User: The target is a DUF1918 domain-containing protein from Actinomycetes: MNAHRGDEILLQPPGAGHPVRDGEVIGVDDPDGFPPYLVRWSDGRTTLLYPGPDAQVKHLHGCGSPPDPTQD

The starting antibody Fv, numbered sequentially along each chain, is: VH: QVQLQQPGAELVKPGASVKMSCKASGYTVTDHALTWVKQRPGQGLEWIGDIVTVDGITNYNEKFKSKATLTVDTSSSTAYMQLRSLTSEDSAVYYCAREGPSYGGESVGLDYWGQGTSVTVSS VL: DIVLTQSPVSLAVSLGQRATISCRASESADKYGYDTMYWYQQKPGQAPKLLIYRASNLASGIPARFSGSGSRTDFTLTIHPVEADDVATYYCQQYYEIPITFGGGTKLEIK

Structure prediction before any mutation:
């Protein structure tokens, strides 16, 4: 998984009825975008994320751009 | 080997400010947020807030937003909490604790704690 | 704010027996499908120590006689068999939303 500052992280746990957790990557130490990622979540928390199989990255078209419609 | 070193005690006067340190060692300090917790004598635990060490971004408990300021100096691996306008209600033990990593969803919690700084506010 | 209510406030348990400590949250603690309940042990004069994360997972170095269970609003810490080293106060903690809150604590004594 590769992500850079400004990308969106989505966590979709297995199981019906759970909301998707979404956040913005605000820090990545690795220049090639390898984990972990510092993520600011929409609920106001900021965590250092080692992404698991429930994680997806949406790469934005430049900073603050909407997600790529062909991916979702 | 992960350690969070805090000074043991601070004696301060009402109305003054105190700034206490939390020196991290044994891990990469910019990989983890640091949390501050208050415990008054004979009382439970109260979350003050946390600081993301790589960029200094903070989350505060609203109750403490006018009382506490969290900062970090990454070059010395040291976080700080300043308490202002001290009253007897601020006499407590103050802990710093490391937020463990998040794997696949949520954090493993506060996995390492300092031994606490006892603040006594007296005239 | 999510209020965590622990019961009992204190208990005395014979060595080798089972101790059961309850934590009830005022709101469900499972947003995004993850339980965000944590348990800490605090011995007199010491910092808290993490025992259980995400309701039921043992923290590193914690003996298997500690276990956590429950979901949503009702969570339980179980110690079996109780040993003398377990004399402490136990706190639950939610990490579901800011402000992060702790339960009021449960003191365990040996009778």
């Amino acid at each position: 998984m590769n992500a850079h500052r400004g990308d969106e992280i989505l966590l979709q746990p297995p199981g019906a009825g759970h909301p998707v957790r979404d956040g913005e990557v605000i820090g990545v130490d690795d220049p090639d975008g390898f984990p972990p990622y510092l993520v600011r979540w929409s609920d106001g928390r900021t965590t250092l994320l080692y992404p698991g199989p429930d994680a997806q990255v949406k790469h934005l078209h430049g900073c603050g751009s909407p997600p790529d419609p062909t991916q979702d | 080997q992960v350690q969070l070193q805090q000074p043991g005690a601070e004696l301060v006067k009402p109305g003054a400010s105190v700034k206490m340190s939390c020196k991290a060692s044994g891990y990469t300090v910019t990989d983890h947020a640091l949390t501050w917790v208050k415990q008054r004598p004979g009382q439970g635990l109260e979350w003050i807030g946390d600081i993301v060490t790589v960029d200094g971004i903070t989350n505060y408990n609203e109750k403490f937003k006018s009382k506490a300021t969290l900062t970090v100096d990454t070059s010395s691996s040291t976080a700080y909490m300043q308490l202002r306008s001290l009253t007897s209600e601020d006499s407590a033990v103050y802990y710093c604790a490391r937020e463990g990593p998040s794997y696949g969803g949520e954090s493993v919690g506060l996995d390492y704690w300092g031994q606490g700084t006892s603040v006594t506010v007296s005239s | 704010d999510i209020v965590l209510t622990q019961s009992p406030v204190s208990l005395a348990v014979s060595l080798g027996q089972r101790a059961t400590i309850s934590c009830r949250a005022s709101e469900s603690a499972d947003k995004y499908g993850y339980d965000t309940m944590y348990w800490y042990q605090q011995k007199p004069g010491q910092a808290p120590k993490l025992l259980i994360y995400r309701a039921s997972n043992l923290a590193s170095g914690i003996p298997a006689r500690f276990s956590g269970s429950g979901s949503r609003t009702d969570f339980t810490l179980t110690i079996h068999p109780v040993e003398a080293d377990d004399v402490a106060t136990y706190y639950c903690q939610q990490y579901y939303e800011i402000p992060i809150t702790f339960g009021g604590g449960t003191k365990l004594e040996i009778k």

Where do they meet?

Model: On target strands carrying Arg21, Leu38, Arg40 and Arg45 through Leu49, and on neighbouring loops. Heavy-chain CDR-H3 pairs its backbone with target Leu48 and Tyr50, while light-chain CDR-L1 lies against Pro13 and His18 through Arg21. All structures and binding outcomes here are computed, not measured.

User: If we introduce heavy-chain N59V + G105D, should we expect improvement?

Model: No, expect a decline. Originally, Asn59 grazes target Gly44 through Thr46, and the Gly105 backbone hydrogen-bonds to target Arg21. The variant has no reliable pose, so the cause is unclear. The starting design remains the reference.

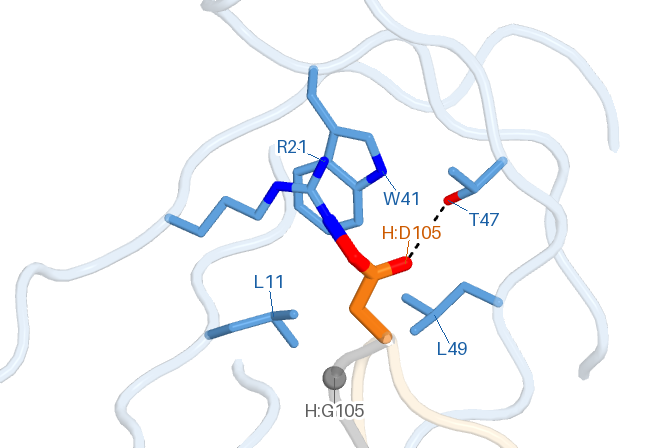
Heavy-chain G105D near target Arg21, with the old side chain gray, the new one orange and target residues blue. In every panel, a dashed line is a polar contact in that particular model; some don't hold up in repeat predictions, and the text doesn't count them.

User: Is heavy-chain E99H + light-chain Y34N better than the reference?

Model: No, it's a poorer binder in the predictions. In the reference, Glu99 brushes target Thr46 and Thr47, while Tyr34 rests on Pro13 and hydrogen-bonds to Asp54. Losing that ring may matter, but no dependable pose emerges.

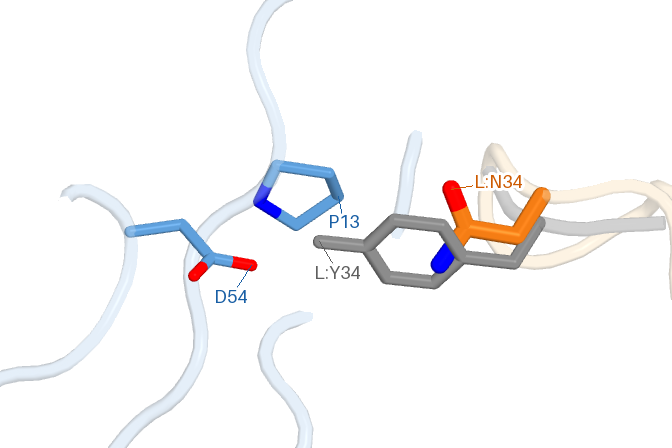
Light-chain Y34N laid onto the earlier pose, by target Pro13 and Asp54.

User: Categorise light-chain I98T: enhancing, reducing or neutral?

Model: Strongly affinity-enhancing, as modelled, and it becomes the reference. In CDR-L3, Ile98 leans on target Arg45, whereas the smaller, polar threonine makes no lasting contact. Heavy-chain Glu99 now meets target Thr47, but the contacts hardly explain so large a gain.

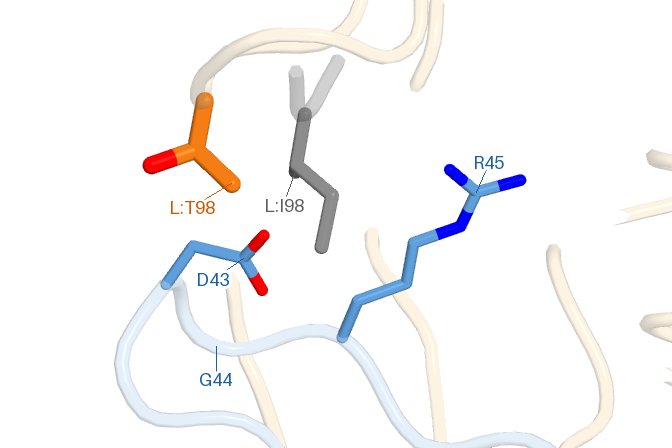
Light-chain I98T near target Asp43, Gly44 and Arg45.

User: Is binding impaired by heavy-chain I57P + G104F + G105K with light-chain Y34W?

Model: Yes, predicted binding is severely impaired, with no trustworthy pose. In the reference, Ile57 touches target Arg40, Gly104 pairs backbones with Tyr50, Gly105 skims Leu11, and Tyr34 engages Pro13 and Asp54. Replacing two flexible glycines could distort CDR-H3, though no change is isolated.

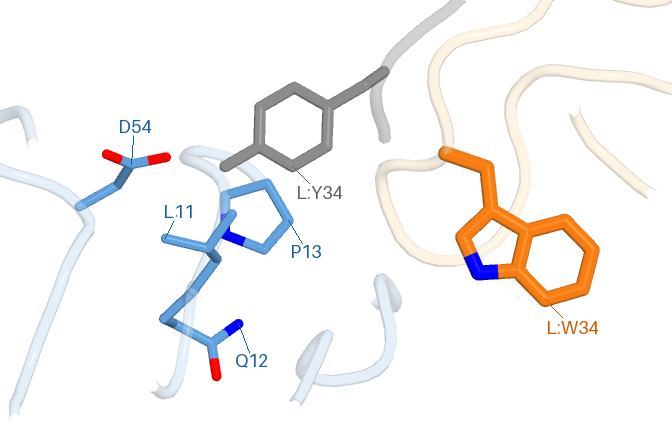
Light-chain Y34W laid onto the earlier pose, by target Pro13 and Asp54.

User: Should we expect heavy-chain D55M + light-chain Y32D to help?

Model: No, expect a steep decline. Methionine cannot reproduce Asp55's salt bridge to target Arg40, and aspartate lacks the ring that Tyr32 spreads over Pro19, Val20 and Arg21. Either loss could contribute, but the variant's pose is uncertain.

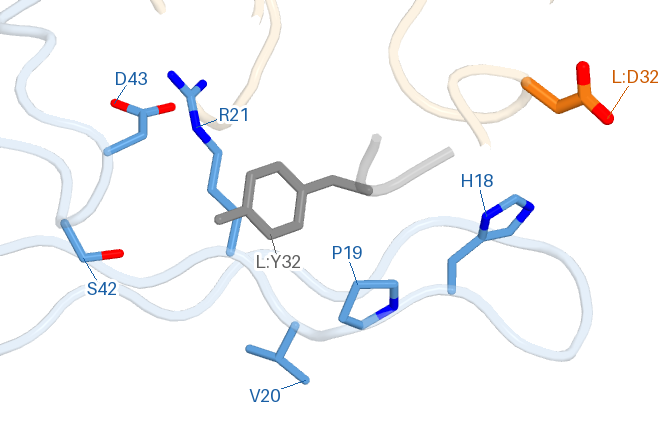
Light-chain Y32D laid onto the earlier pose, by target Pro19, Val20 and Arg21.

User: Does heavy-chain D31L + V54I + I57V with light-chain Y95F beat the reference?

Model: Yes, it's predicted to be the better binder, and all four changes carry forward. Leu31 keeps its contact with target Leu48, adds Gly27 and removes a negative charge beside Asp29. Ile54 reaches target Ile26 as well as Leu38, a good hydrophobic match. Val57 stays on Arg40, and Phe95 stays on Arg45 without the earlier backbone hydrogen bond. The credit cannot be divided from this round.

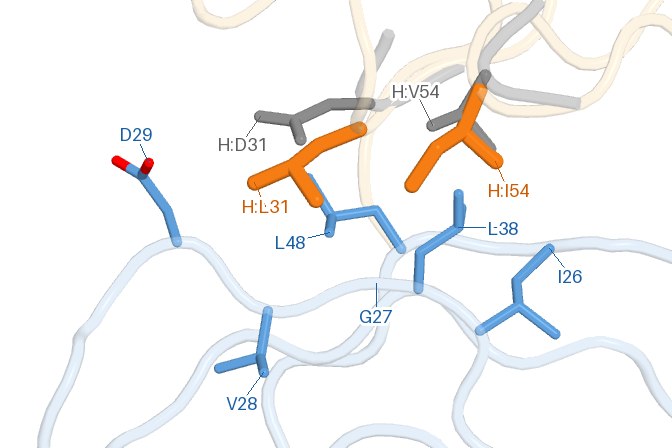
Heavy-chain D31L and V54I near target Ile26, Asp29, Leu38 and Leu48.

User: How would you categorise heavy-chain T28K + light-chain F95L?

Model: Affinity-enhancing by prediction, giving a new reference. Thr28 scarcely reaches target Asp29, whereas the long, positive lysine forms a salt bridge with it. Leu95 lies against target Arg45, as phenylalanine does. Either change could supply the gain.

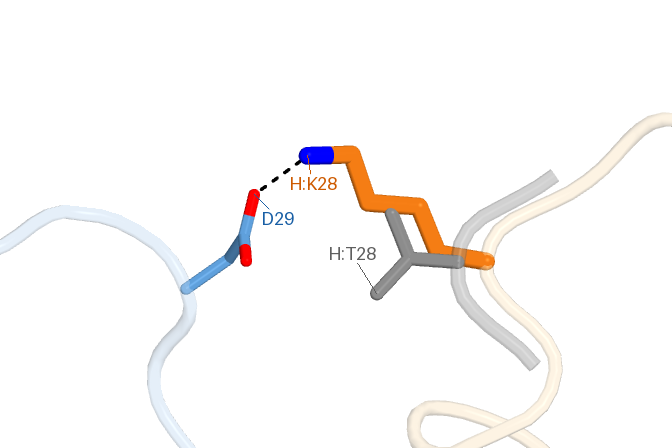
Heavy-chain T28K beside target Asp29.

User: Does heavy-chain K28N impair binding?

Model: No, predicted binding is preserved. Asparagine replaces the salt bridge to target Asp29 with a hydrogen bond, suggesting that a positive charge is optional here. The reference keeps lysine.

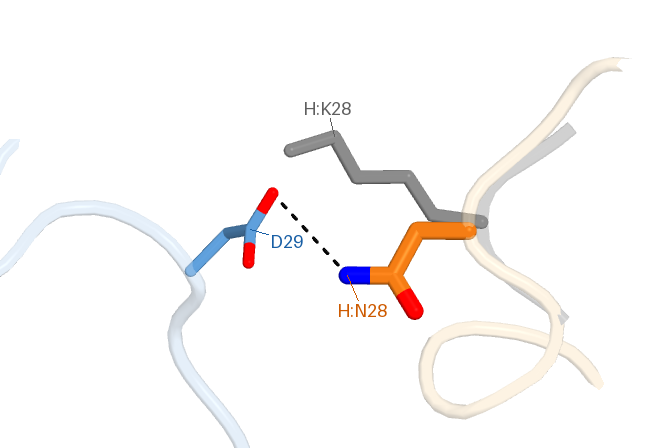
Heavy-chain K28N beside target Asp29.

User: Would light-chain M37L be an improvement?

Model: No, expect no meaningful change. Neither side chain at this CDR-L1 position holds a contact with the target, which probably explains the tolerance. Methionine stays.

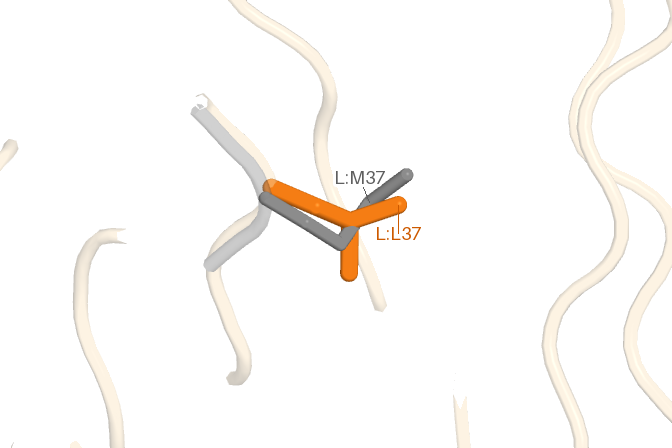
Light-chain M37L, with no target residue close enough to draw.

User: Is heavy-chain L31D + V57I the better binder?

Model: No, it's predicted to be poorer. Asp31 still touches target Leu48 but puts negative charge back beside Asp29, and Ile57 only grazes Arg40, where valine sits snugly. Repulsion is plausible, though this pair doesn't isolate it.

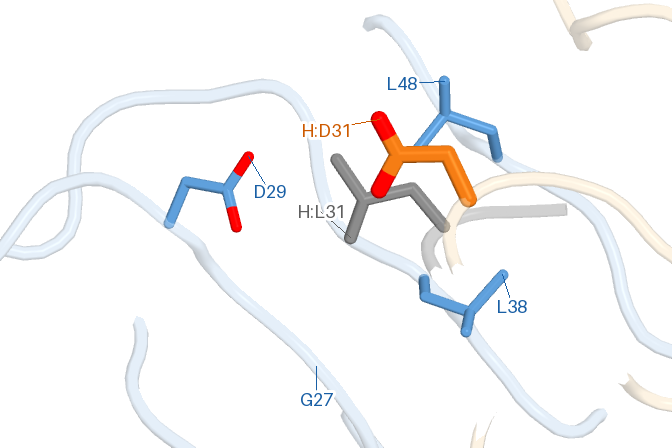
Heavy-chain L31D near target Asp29 and Leu48.

User: Which category fits light-chain L95Y?

Model: Affinity-reducing, as computed. Both side chains rest on target Arg45, and heavy-chain Gly104 even regains a backbone bond to Tyr50, so the contacts don't explain the decline. The smaller leucine may simply fit better.

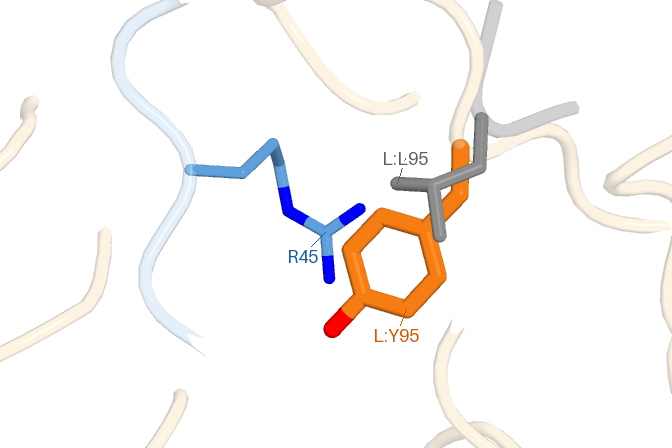
Light-chain L95Y beside target Arg45.

User: Does binding suffer with light-chain I100V?

Model: No, it's preserved in the model. Ile100 only brushes target Arg45, so the shorter valine apparently gives up little by losing that contact. The reference is unchanged.

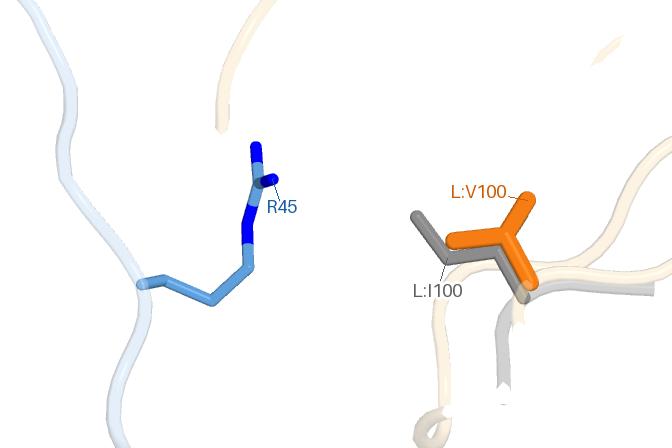
Light-chain I100V near target Arg45.

User: If we introduce heavy-chain P101L + S102T, is improvement likely?

Model: No, expect a large decline. Leu101 still touches target Leu48 and Tyr50, and Thr102 keeps the backbone pairing with both. Threonine adds contact with Leu49 but loses serine's extra hydrogen bond to the Leu48 backbone, and several light-chain contacts disappear. Proline's rigidity, serine's small hydroxyl side chain, or both may position this loop.

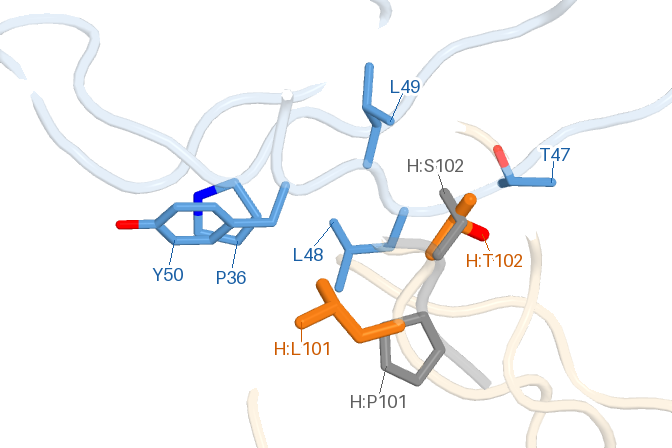
Heavy-chain P101L and S102T along target Leu48, Leu49 and Tyr50.

User: Is heavy-chain L31D alone better than the reference?

Model: No, it's a poorer binder by prediction. Contact with target Leu48 survives, but the carboxylate sits near Asp29, and light-chain Lys31 loses its hold on target His18 and Pro19. This change suffices for a decline, probably through charge repulsion.

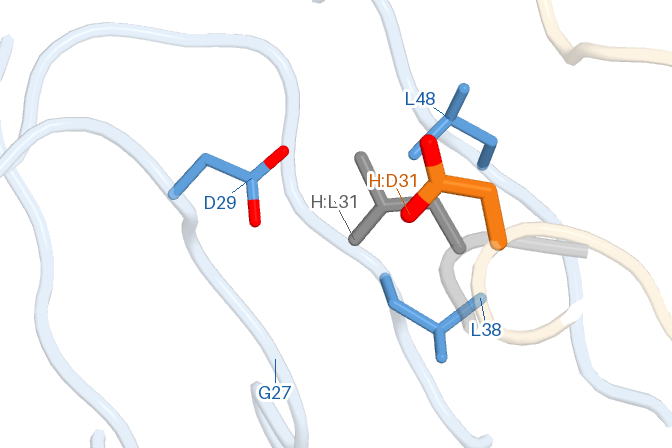
Heavy-chain L31D near target Gly27, Asp29, Leu38 and Leu48.

User: Categorise heavy-chain L31E + light-chain L95E.

Model: Strongly affinity-reducing, in the predictions. Glu31 retains contact with target Leu48 but again brings like charge near Asp29. Glu95 adds a salt bridge to target Arg45, while heavy-chain Glu106 loses its own. The acids may compete for one arginine, though neither change is tested alone.

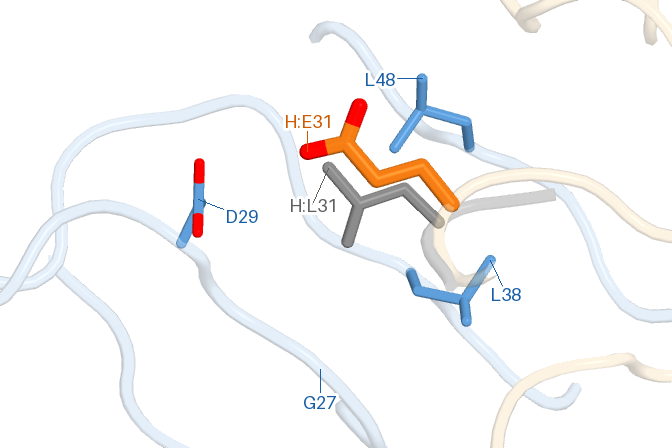
Heavy-chain L31E near target Asp29 and Leu48.

User: Is binding impaired by light-chain Y32G?

Model: Yes, modelled binding is impaired. Tyr32 covers target Pro13, Pro19 and Arg21 and hydrogen-bonds to Asp43, whereas glycine merely skims Pro13 and His18. Heavy-chain Gly105 and Glu106 also release Arg21, so the ring may organise this whole corner.

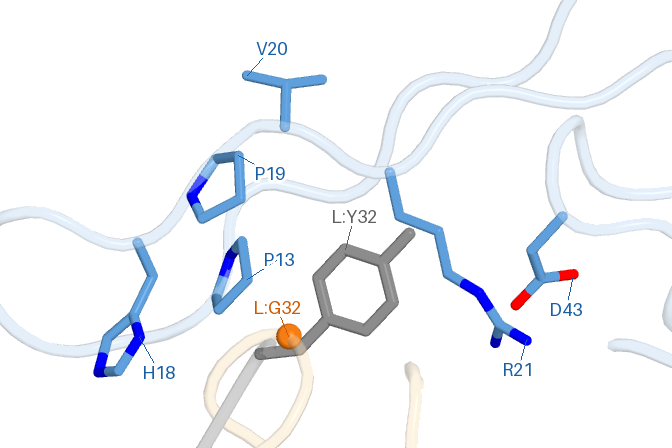
Light-chain Y32G near target Pro13, Pro19, Arg21 and Asp43.

User: Should light-chain G33N improve the binder?

Model: No, expect a decline. Glycine lies lightly against target Pro14 and His18, while asparagine hydrogen-bonds to the Pro14 backbone and presses on His18. However, heavy-chain Gly105 loses its bond to target Arg21, and Glu106 loses salt bridges to Arg21 and Arg45. The added side chain may shift the fit.

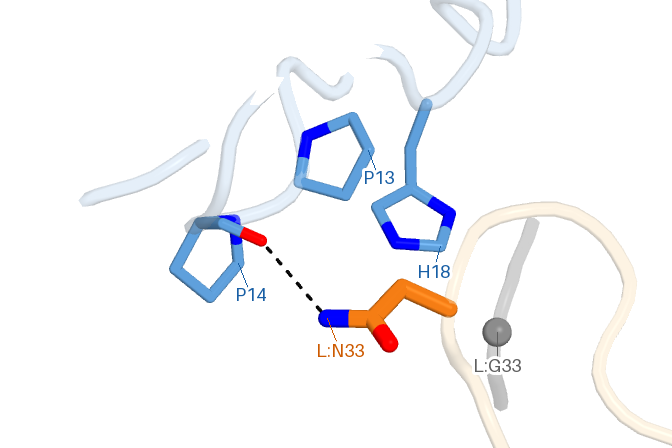
Light-chain G33N near target Pro13, Pro14 and His18.

User: Does heavy-chain L31Q outperform the reference?

Model: No, they're predicted to be on par, and leucine stays. Glutamine keeps contact with target Leu48 and hydrogen-bonds to Asp29. Taken with the acidic variants, this suggests that avoiding negative charge matters more here than being hydrophobic.

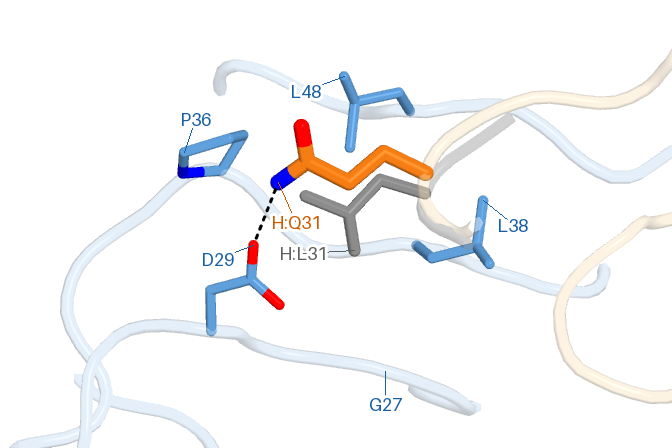
Heavy-chain L31Q near target Asp29 and Leu48.

User: Which design is best overall?

Model: The reference from round seven, with heavy-chain T28K + D31L + V54I + I57V and light-chain Y95L + I98T. It has a confidently modelled interface and is predicted to bind far better than the start: VH: QVQLQQPGAELVKPGASVKMSCKASGYKVTLHALTWVKQRPGQGLEWIGDIVTIDGVTNYNEKFKSKATLTVDTSSSTAYMQLRSLTSEDSAVYYCAREGPSYGGESVGLDYWGQGTSVTVSS VL: DIVLTQSPVSLAVSLGQRATISCRASESADKYGYDTMYWYQQKPGQAPKLLIYRASNLASGIPARFSGSGSRTDFTLTIHPVEADDVATYYCQQLYETPITFGGGTKLEIK

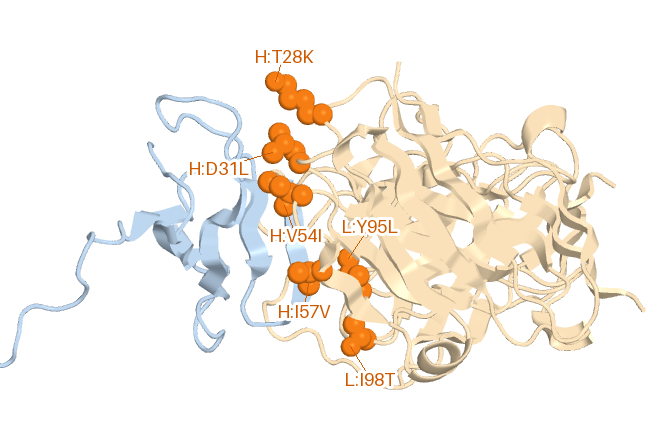
The final complex, with the target pale blue, the binder pale orange and side chains differing from the start as orange spheres.

User: What does this target want from a binder?

Model: The predictions favor keeping heavy-chain Pro101, Ser102 and Tyr103 along target Leu48 and Tyr50, with the CDR-H3 glycines intact. The target's arginines meet heavy-chain acids: Asp55 pairs with Arg40, Glu99 with Arg45, and Glu106 with Arg21 and Arg45.

Near target Asp29, they favor uncharged leucine or glutamine at heavy-chain 31, and lysine or asparagine at 28. Heavy-chain Ile54 covers target Ile26 and Leu38, and Val57 rests on Arg40, though neither is tested alone.

On the light chain, they favor tyrosine at 32 and, less certainly, 34 against the target's prolines, with glycine between them. Leucine is preferred to tyrosine at 95, and threonine to isoleucine at 98, while 37 and 100 tolerate the conservative swaps tried.

They argue against an acid at heavy-chain 31, stripping the ring from light-chain 32, and replacing heavy-chain Pro101 and Ser102 together. A new hydrogen bond or salt bridge is no guarantee of better predicted binding when established ones disappear with it.